An arginine on a strand of the YlxP-like protein from Bacillales anchors the site where this nanobody sits. The nanobody's CDR3 loop surrounds it with backbone hydrogen bonds, a salt bridge and a tyrosine ring.

Target sequence: MIGAVHCECLIYQAQSLKEKRAVLKSITARLKQKLNVSAAEMDYQNLWQRTAISVVTINQEKSIVEKELQAALDMIDQMPEIERTVTEYEWL

Starting nanobody: DVQLVESGGGLVQPGGSLRLSCAASGFTISDYAVGWFRQAPGKEREFIGGIKKKKGSTYYAVSVKGRFTISRDNSKNTLYLQMNSLRPEDTAVYYCAALDPYQYSSDHNDYYWGQGTLVTVSS

Here is the predicted structure of the unmutated complex.
């Protein structure tokens, strides 16, 4: 089973692309370090206060994929400067 | 017609307190991500803190954490900044700002801005 979650997020404090990219680097690195996932910014690369992050994982059991994707969402939600808005799951 | 109008700025002595107000019109303040920024003369605009739209929790820049408190009054459509233990380095023009959580312009900075209110901390 391959599962993905697609998140749109706000990054409130960013006043430059450099500040935004620092936040994105931090969260994507932490996701890949703590979880069995791949993560990347998929849209809004030129906006300072907005991003789209996708997280993808694979496992034999769908329940393990669901658990891993939920853990990724929880980690994003723990960041004080990020607010997750639109969230969509995709099953492959 | 998104509009933000700050008030309550002035001269205060070090260690003093001020409360700033930001009256919002043209939108419902609870539907937006809202917060405060400041800009000292010759410096870049600095984020102070904000209120998350989804959970309503507040968060603050390290430079003001523990001294400043952000709140909002939805019945008055108004955002507040309570500033305590003020220091000379807090001297700046203070701006409130609002961010639409779902819609953006083509600009790289999506905030709506007020015109600012001056706070001077000096003896």
């Amino acid at each position: 089973m391959i599962g993905a979650v697609h998140c749109e997020c706000l990054i409130y404090q960013a006043q430059s692309l450099k500040e935004k990219r620092a936040v994105l680097k931090s969260i994507t690195a932490r996701l890949k370090q703590k979880l069995n996932v791949s993560a990347a910014e998929m849209d809004y690369q030129n906006l300072w206060q907005r991003t789209a992050i996708s997280v993808v994982t694979i496992n034999q059991e769908k329940s393990i994929v669901e658990k891993e994707l939920q853990a990724a969402l929880d980690m994003i939600d723990q960041m004080p400067e990020i607010e997750r808005t639109v969230t969509e799951y995709e099953w492959l | 017609d998104v509009q933000l109008v700050e008030s309550g700025g002035g001269l205060v002595q070090p260690g003093g307190s001020l409360r700033l107000s930001c009256a919002a019109s043209g939108f419902t303040i609870s539907d937006y991500a809202v917060g405060w920024f400041r800009q000292a003369p010759g410096k870049e605009r600095e984020f102070i803190g904000g209120i998350k739209k989804k959970k309503g929790s507040t968060y603050y820049a390290v430079s003001v954490k523990g001294r400043f408190t952000i709140s909002r009054d939805n019945s008055k459509n108004t955002l507040y900044l309570q500033m305590n233990s003020l220091r000379p380095e807090d001297t700046a023009v203070y701006y409130c700002a609002a961010l639409d959580p779902y819609q953006y312009s083509s600009d790289h900075n999506d905030y709506y801005w007020g015109q600012g209110t001056l706070v001077t901390v000096s003896s």

Numbering runs sequentially along each chain, making that arginine Arg50. Nearby, the target's Tyr12 meets all three CDRs, and its Glu83 bonds to the CDR2 backbone. Every structure and binding effect here is a computational judgment from a model, with nothing measured. Each mutant is built on, and compared with, the best version so far: the working design.

## Mutant 1: positions 52 and 108

Phenylalanine goes in place of Lys52, which touches target Tyr12 and bonds to the backbone of Met79 and Ile82, and glycine in place of His108, which rests on target Trp48. The pair is predicted to be neutral and is not kept. Phe52 retains only the Tyr12 contact, while Gly108 pairs backbones with target Asn46 and Trp48, so gains may offset losses.

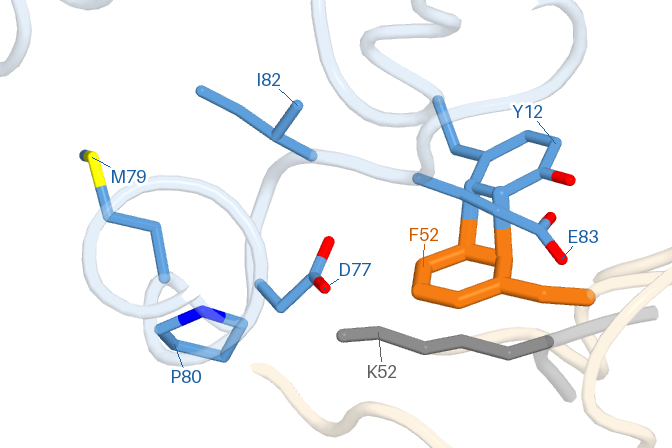
Phenylalanine (orange) in place of Lys52 (gray), with target residues including Tyr12, Met79 and Ile82 in blue. Each close-up shows one of several predicted models, with close polar atoms joined by dashes; only those that persist from model to model count as bonds in the text.

## Mutant 2: positions 103, 108 and 111

Glycine in place of His108 now comes with arginine in place of Gln103, whose backbone bonds to target Arg50, and leucine in place of Tyr111, which contacts target Tyr12 and Gln49. Predicted affinity rises, and this becomes the working design. The backbone bonds at 103 and 108 persist, and Leu111 leans on Gln49. The contacts offer no clear explanation, and no single change can take credit.

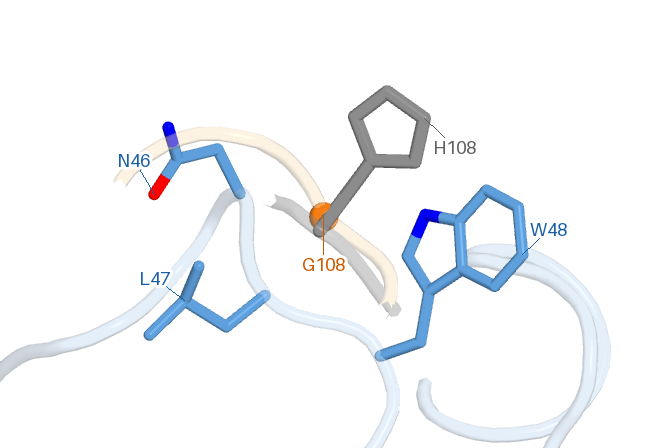
Glycine in place of His108, beside target Asn46, Leu47 and Trp48.

## Mutant 3: positions 52 and 54

This mutant has phenylalanine in place of Lys52, which bonds to the target backbone around Pro80, and arginine in place of Lys54, whose backbone bonds to target Glu83. It is predicted to improve binding, and both changes are kept. Phe52 meets target Tyr12, while Arg54 forms a salt bridge with Asp77 and lies along Glu83 and Arg84. The added packing may help.

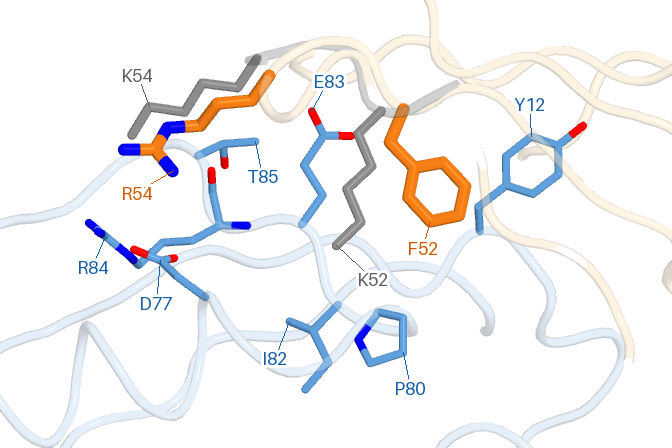
Phenylalanine and arginine in place of Lys52 and Lys54, near target Tyr12, Asp77 and Arg84.

## Mutant 4: position 52

Lysine returns in place of Phe52, the ring against target Tyr12. Predicted affinity falls, so phenylalanine stays. The lysine contacts target Pro80 and Ile82 instead, and binder Lys55 loses its bond to Asp77. In this setting, the ring seems to seat CDR2 better.

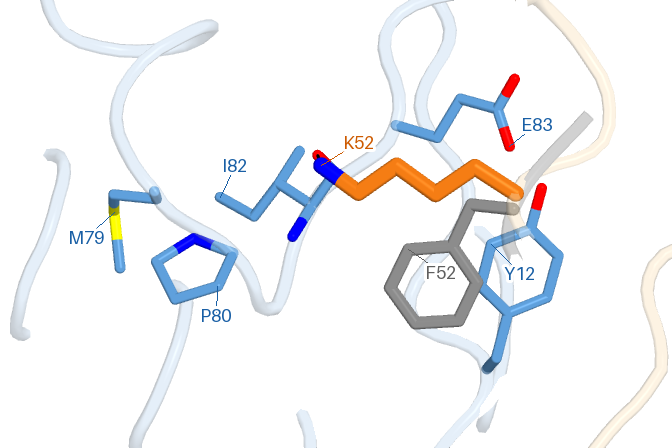
Lysine in place of Phe52, among target Tyr12, Pro80 and Ile82.

## Mutant 5: positions 54, 99 and 104

Serine goes in place of Arg54, the partner of target Asp77; isoleucine in place of Leu99, which touches target Leu10, Tyr12 and Gln49; and arginine in place of Tyr104, which touches target Tyr44, Leu47 and Arg50. The result is inferior by the score. Ile99 keeps its neighbors and Arg104 pairs with target Glu8, but perhaps that cannot repay the lost Asp77 salt bridge and tyrosine packing.

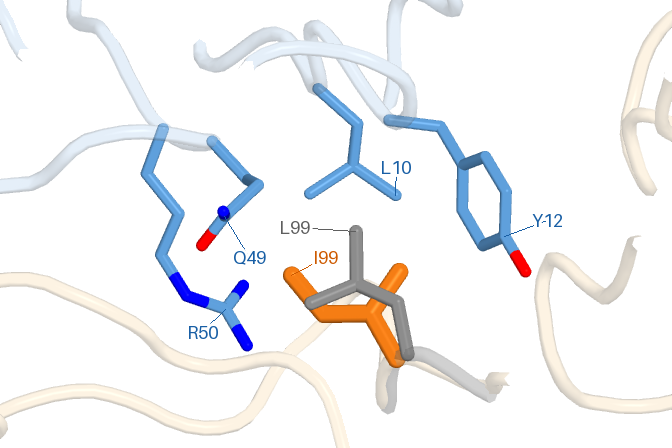
Isoleucine in place of Leu99, with target Leu10, Tyr12, Gln49 and Arg50.

## Mutant 6: positions 105, 107 and 109

Methionine in place of Ser105 and asparagine in place of Asp107 alter residues that only graze target Leu47. Leucine in place of Asn109 alters one that rests on target Trp48 and bonds to Gln49. Predicted affinity falls sharply, and the model cannot place the nanobody reliably. Leucine's inability to form a side-chain hydrogen bond is one possible cause.

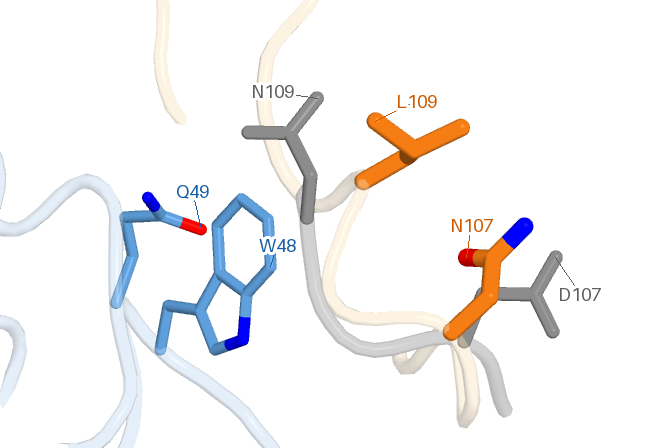
Leucine and asparagine in place of Asn109 and Asp107, near target Trp48 and Gln49.

## Mutant 7: position 111

Phenylalanine goes in place of Leu111, which in the working design sits against target Tyr12 and Gln49. This is predicted to be strongly deleterious. The ring keeps both neighbors, but binder Arg45, Arg54 and Lys55 lose contacts elsewhere, suggesting that the nanobody shifts.

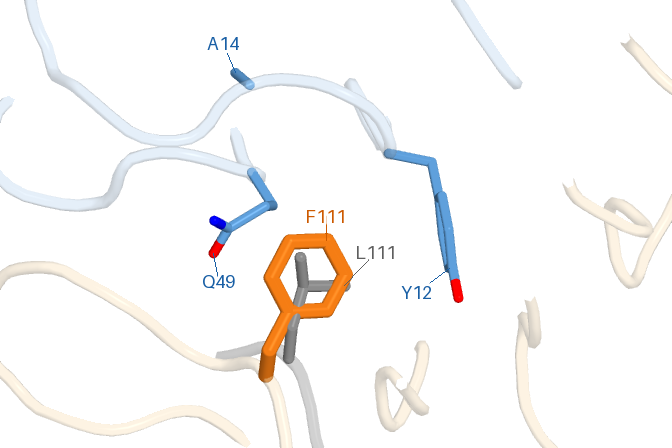
Phenylalanine in place of Leu111, beside target Tyr12, Ala14 and Gln49.

## Mutant 8: positions 53, 103 and 111

Tyrosine in place of Leu111 probes the same spot. With it come valine in place of Lys53 and tyrosine in place of Arg103, residues whose backbones bond to target Glu83 and Arg50, respectively. Predicted affinity holds about level, and the working design stands. Those bonds survive, and Tyr111 adds one to the backbone of target Tyr12, which may explain why this ring is tolerated where phenylalanine is not.

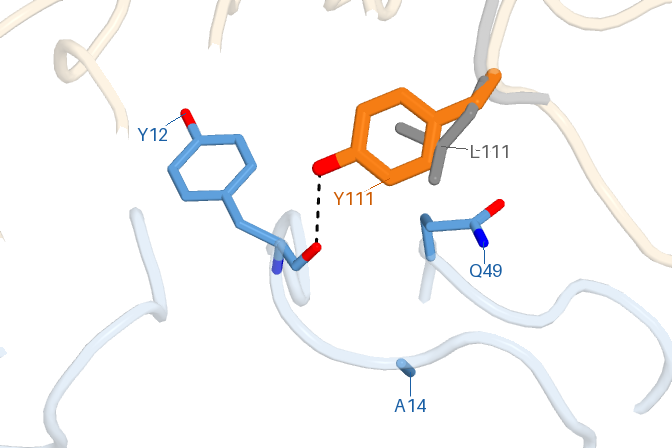
Tyrosine in place of Leu111, beside target Tyr12, Ala14 and Gln49.

## Mutant 9: positions 54, 59 and 107

Here tyrosine is in place of Arg54, which pairs with target Asp77; isoleucine in place of Tyr59, which covers target Pro80; and serine in place of Asp107, which brushes target Asn46 and Leu47. The combination is expected to reduce affinity. Tyr54 lies on target Glu83 and Thr85, but the salt bridge is gone and the other two positions lose contact. Any of these might contribute.

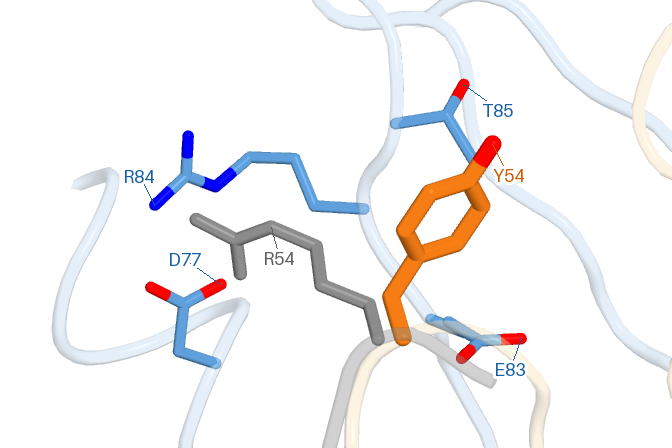
Tyrosine in place of Arg54, with target Asp77, Glu83, Arg84 and Thr85.

## Mutant 10: positions 53 and 110

Alanine goes in place of both Lys53 and Asp110, whose backbones bond to target Glu83 and Gln49, respectively. This is predicted to impair binding severely, although both bonds remain. Asp110 forms the starting design's salt bridge with target Arg50, so losing its charge is a plausible cause.

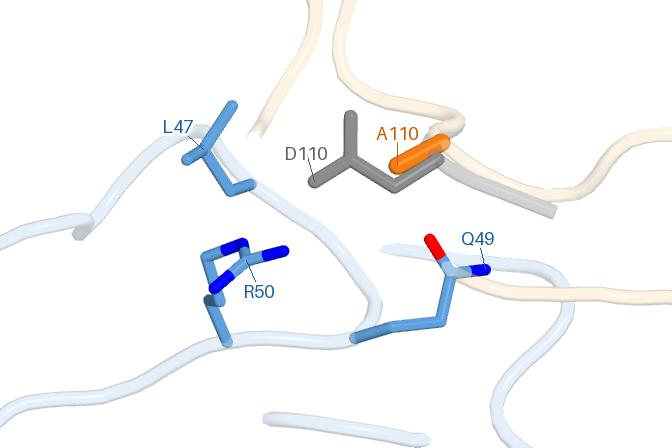
Alanine in place of Asp110, near target Leu47, Gln49 and Arg50.

## Mutant 11: position 103

The sole change is tryptophan in place of Arg103, which holds target Arg50 through its backbone. Predicted affinity drops steeply, leaving no dependable binding geometry. Since tyrosine is tolerated here in mutant 8, the larger double ring may be more than the loop can accommodate.

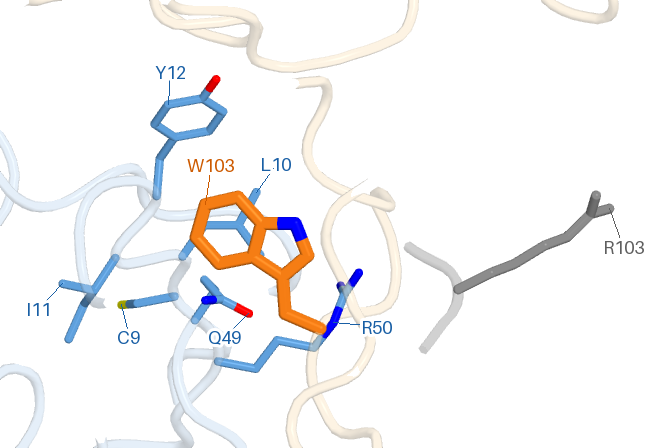
Tryptophan in place of Arg103, overlaid on the working design's pose near target Leu10, Tyr12 and Arg50.

## Mutant 12: positions 53, 110 and 111

Alanine in place of Lys53, next to target Glu83, joins proline in place of Asp110 and phenylalanine in place of Leu111, both next to target Gln49. The mutant is far inferior by the score, and its placement is uncertain. Phe111 alone could account for that, though proline also removes a charge and constrains the backbone.

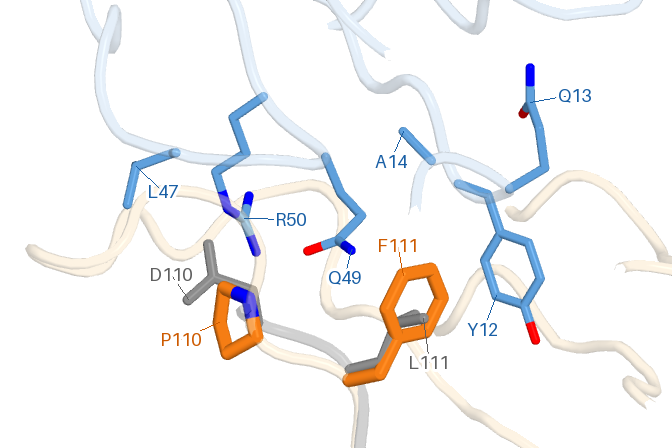
Phenylalanine and proline in place of Leu111 and Asp110, overlaid on the working design's pose by target Tyr12, Gln49 and Arg50.

## Mutant 13: positions 53, 103 and 110

Aspartate in place of Arg103 accompanies alanine in place of Lys53 and Asp110. The old backbones bond to target Arg50, Glu83 and Gln49, in that order. The trio is expected to reduce affinity greatly. All those bonds persist, though binder Phe52 leaves target Tyr12. The alanines already fare poorly together, so the aspartate's own effect is unclear.

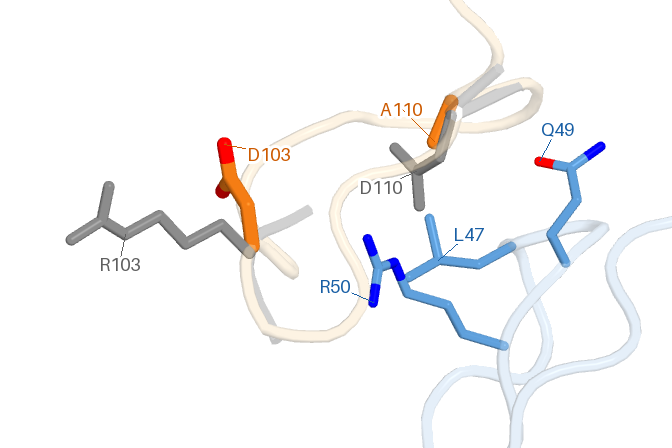
Alanine and aspartate in place of Asp110 and Arg103, near target Leu47, Gln49 and Arg50.

## Mutant 14: positions 98 and 99

Arginine goes in place of Ala98, which skims target Tyr12, and aspartate in place of Leu99, nestled against target Leu10, Tyr12 and Gln49. Predicted affinity plunges, and no trustworthy complex emerges. Burying charges against this largely nonpolar patch is probably costly.

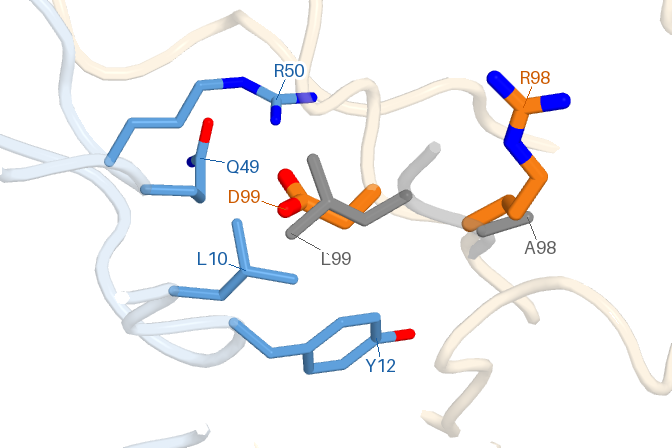
Aspartate and arginine in place of Leu99 and Ala98, overlaid on the working design's pose by target Leu10 and Tyr12.

## Mutant 15: position 111

Aspartate goes in place of Leu111, the neighbor of target Tyr12 and Gln49. The change is predicted to be highly deleterious, with the nanobody's position unresolved. Aspartate resembles leucine in shape, so its charge is the likely problem.

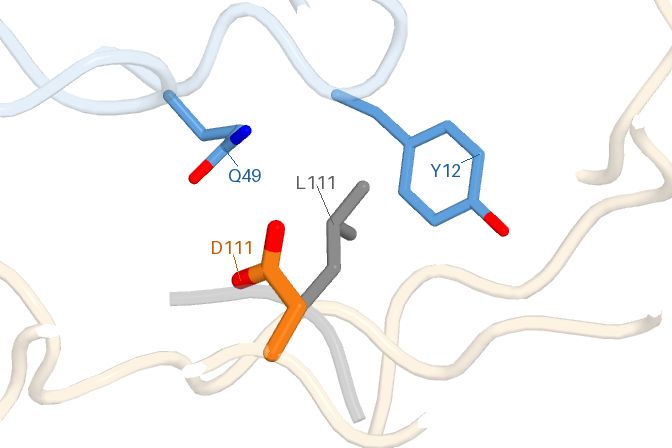
Aspartate in place of Leu111, overlaid on the working design's pose beside target Tyr12 and Gln49.

## Mutant 16: positions 104 and 111

Threonine goes in place of Tyr104, which lies on target Tyr44, Leu47 and Arg50, and phenylalanine in place of Leu111, beside target Tyr12. Together they are predicted to impair binding heavily, and the model settles on no firm arrangement. With Phe111 present, the threonine cannot be judged separately.

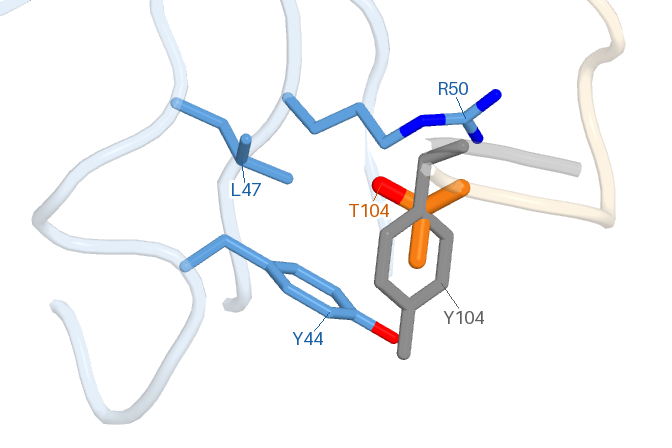
Threonine in place of Tyr104, with target Tyr44, Leu47 and Arg50.

## Mutant 17: position 53

Alanine in place of Lys53, whose backbone bonds to target Glu83, now appears alone. It is predicted to be beneficial and joins the working design. That bond holds, binder Arg54 moves from target Arg84 to Thr85, and binder Lys55 gains a backbone bond to Glu83, while Phe52 leaves Tyr12. A smaller side chain may let CDR2 settle along the target strand. This also points to the Asp110 change as the liability in mutant 10.

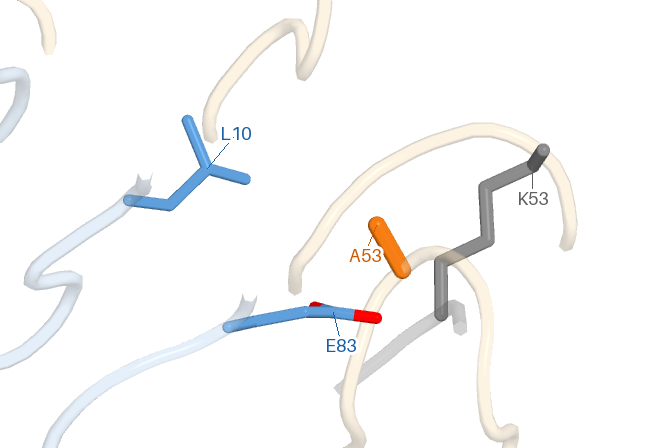
Alanine in place of Lys53, near target Leu10 and Glu83.

## Mutant 18: positions 52, 54 and 104

Lysine goes in place of both Phe52, now on target Pro80 and Glu83, and Arg54, on target Thr85. Glutamate goes in place of Tyr104, on target Tyr44, Leu47 and Arg50. The set is predicted to be neutral and is not adopted. The lysines preserve the local contacts, and Glu104 still touches Leu47 and Arg50, whose positive charge may help compensate for the lost ring.

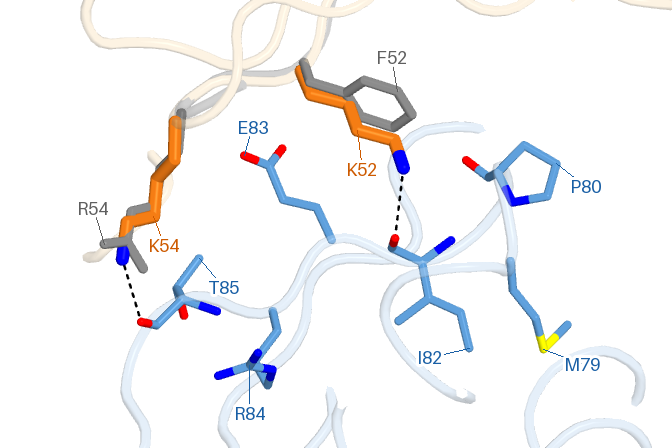
Lysines in place of Arg54 and Phe52, along target Pro80, Ile82, Glu83 and Thr85.

The best design overall is mutant 17, far superior to the start by the score and modelled with a confident interface. It carries Phe52, Ala53, Arg54, Arg103, Gly108 and Leu111.

Its sequence: DVQLVESGGGLVQPGGSLRLSCAASGFTISDYAVGWFRQAPGKEREFIGGIFARKGSTYYAVSVKGRFTISRDNSKNTLYLQMNSLRPEDTAVYYCAALDPYRYSSDGNDLYWGQGTLVTVSS

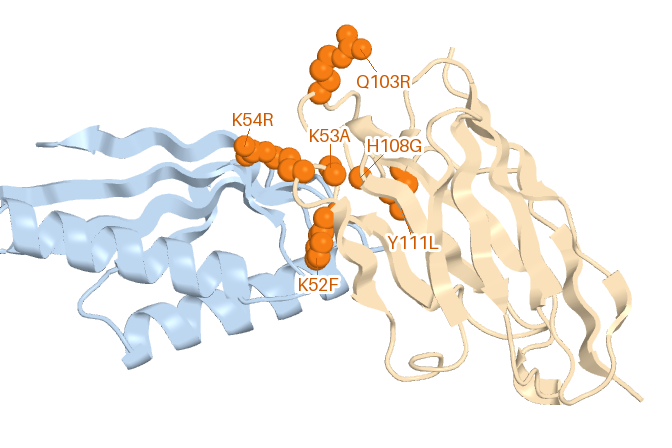
The whole final complex, with the target pale blue, the binder pale orange and side chains that differ from the start as orange spheres.

Against this target, the predictions favor a CDR3 whose backbone bonds to target Trp48, Gln49 and Arg50, supported by an acidic Asp110 and probably a polar Asn109. Around target Tyr12 they favor leucines at binder positions 99 and 111, with tyrosine tolerated at 111 in combination. Binder Tyr104 covers target Tyr44 and Leu47, though a ring there may not be essential.

In CDR2, they favor backbone bonds to target Glu83, a small residue at 53, a long basic one at 54 and, depending on its neighbors, phenylalanine at 52. They argue against phenylalanine or aspartate at 111, tryptophan at 103, charges at 98 and 99 together, and removing the acid at 110.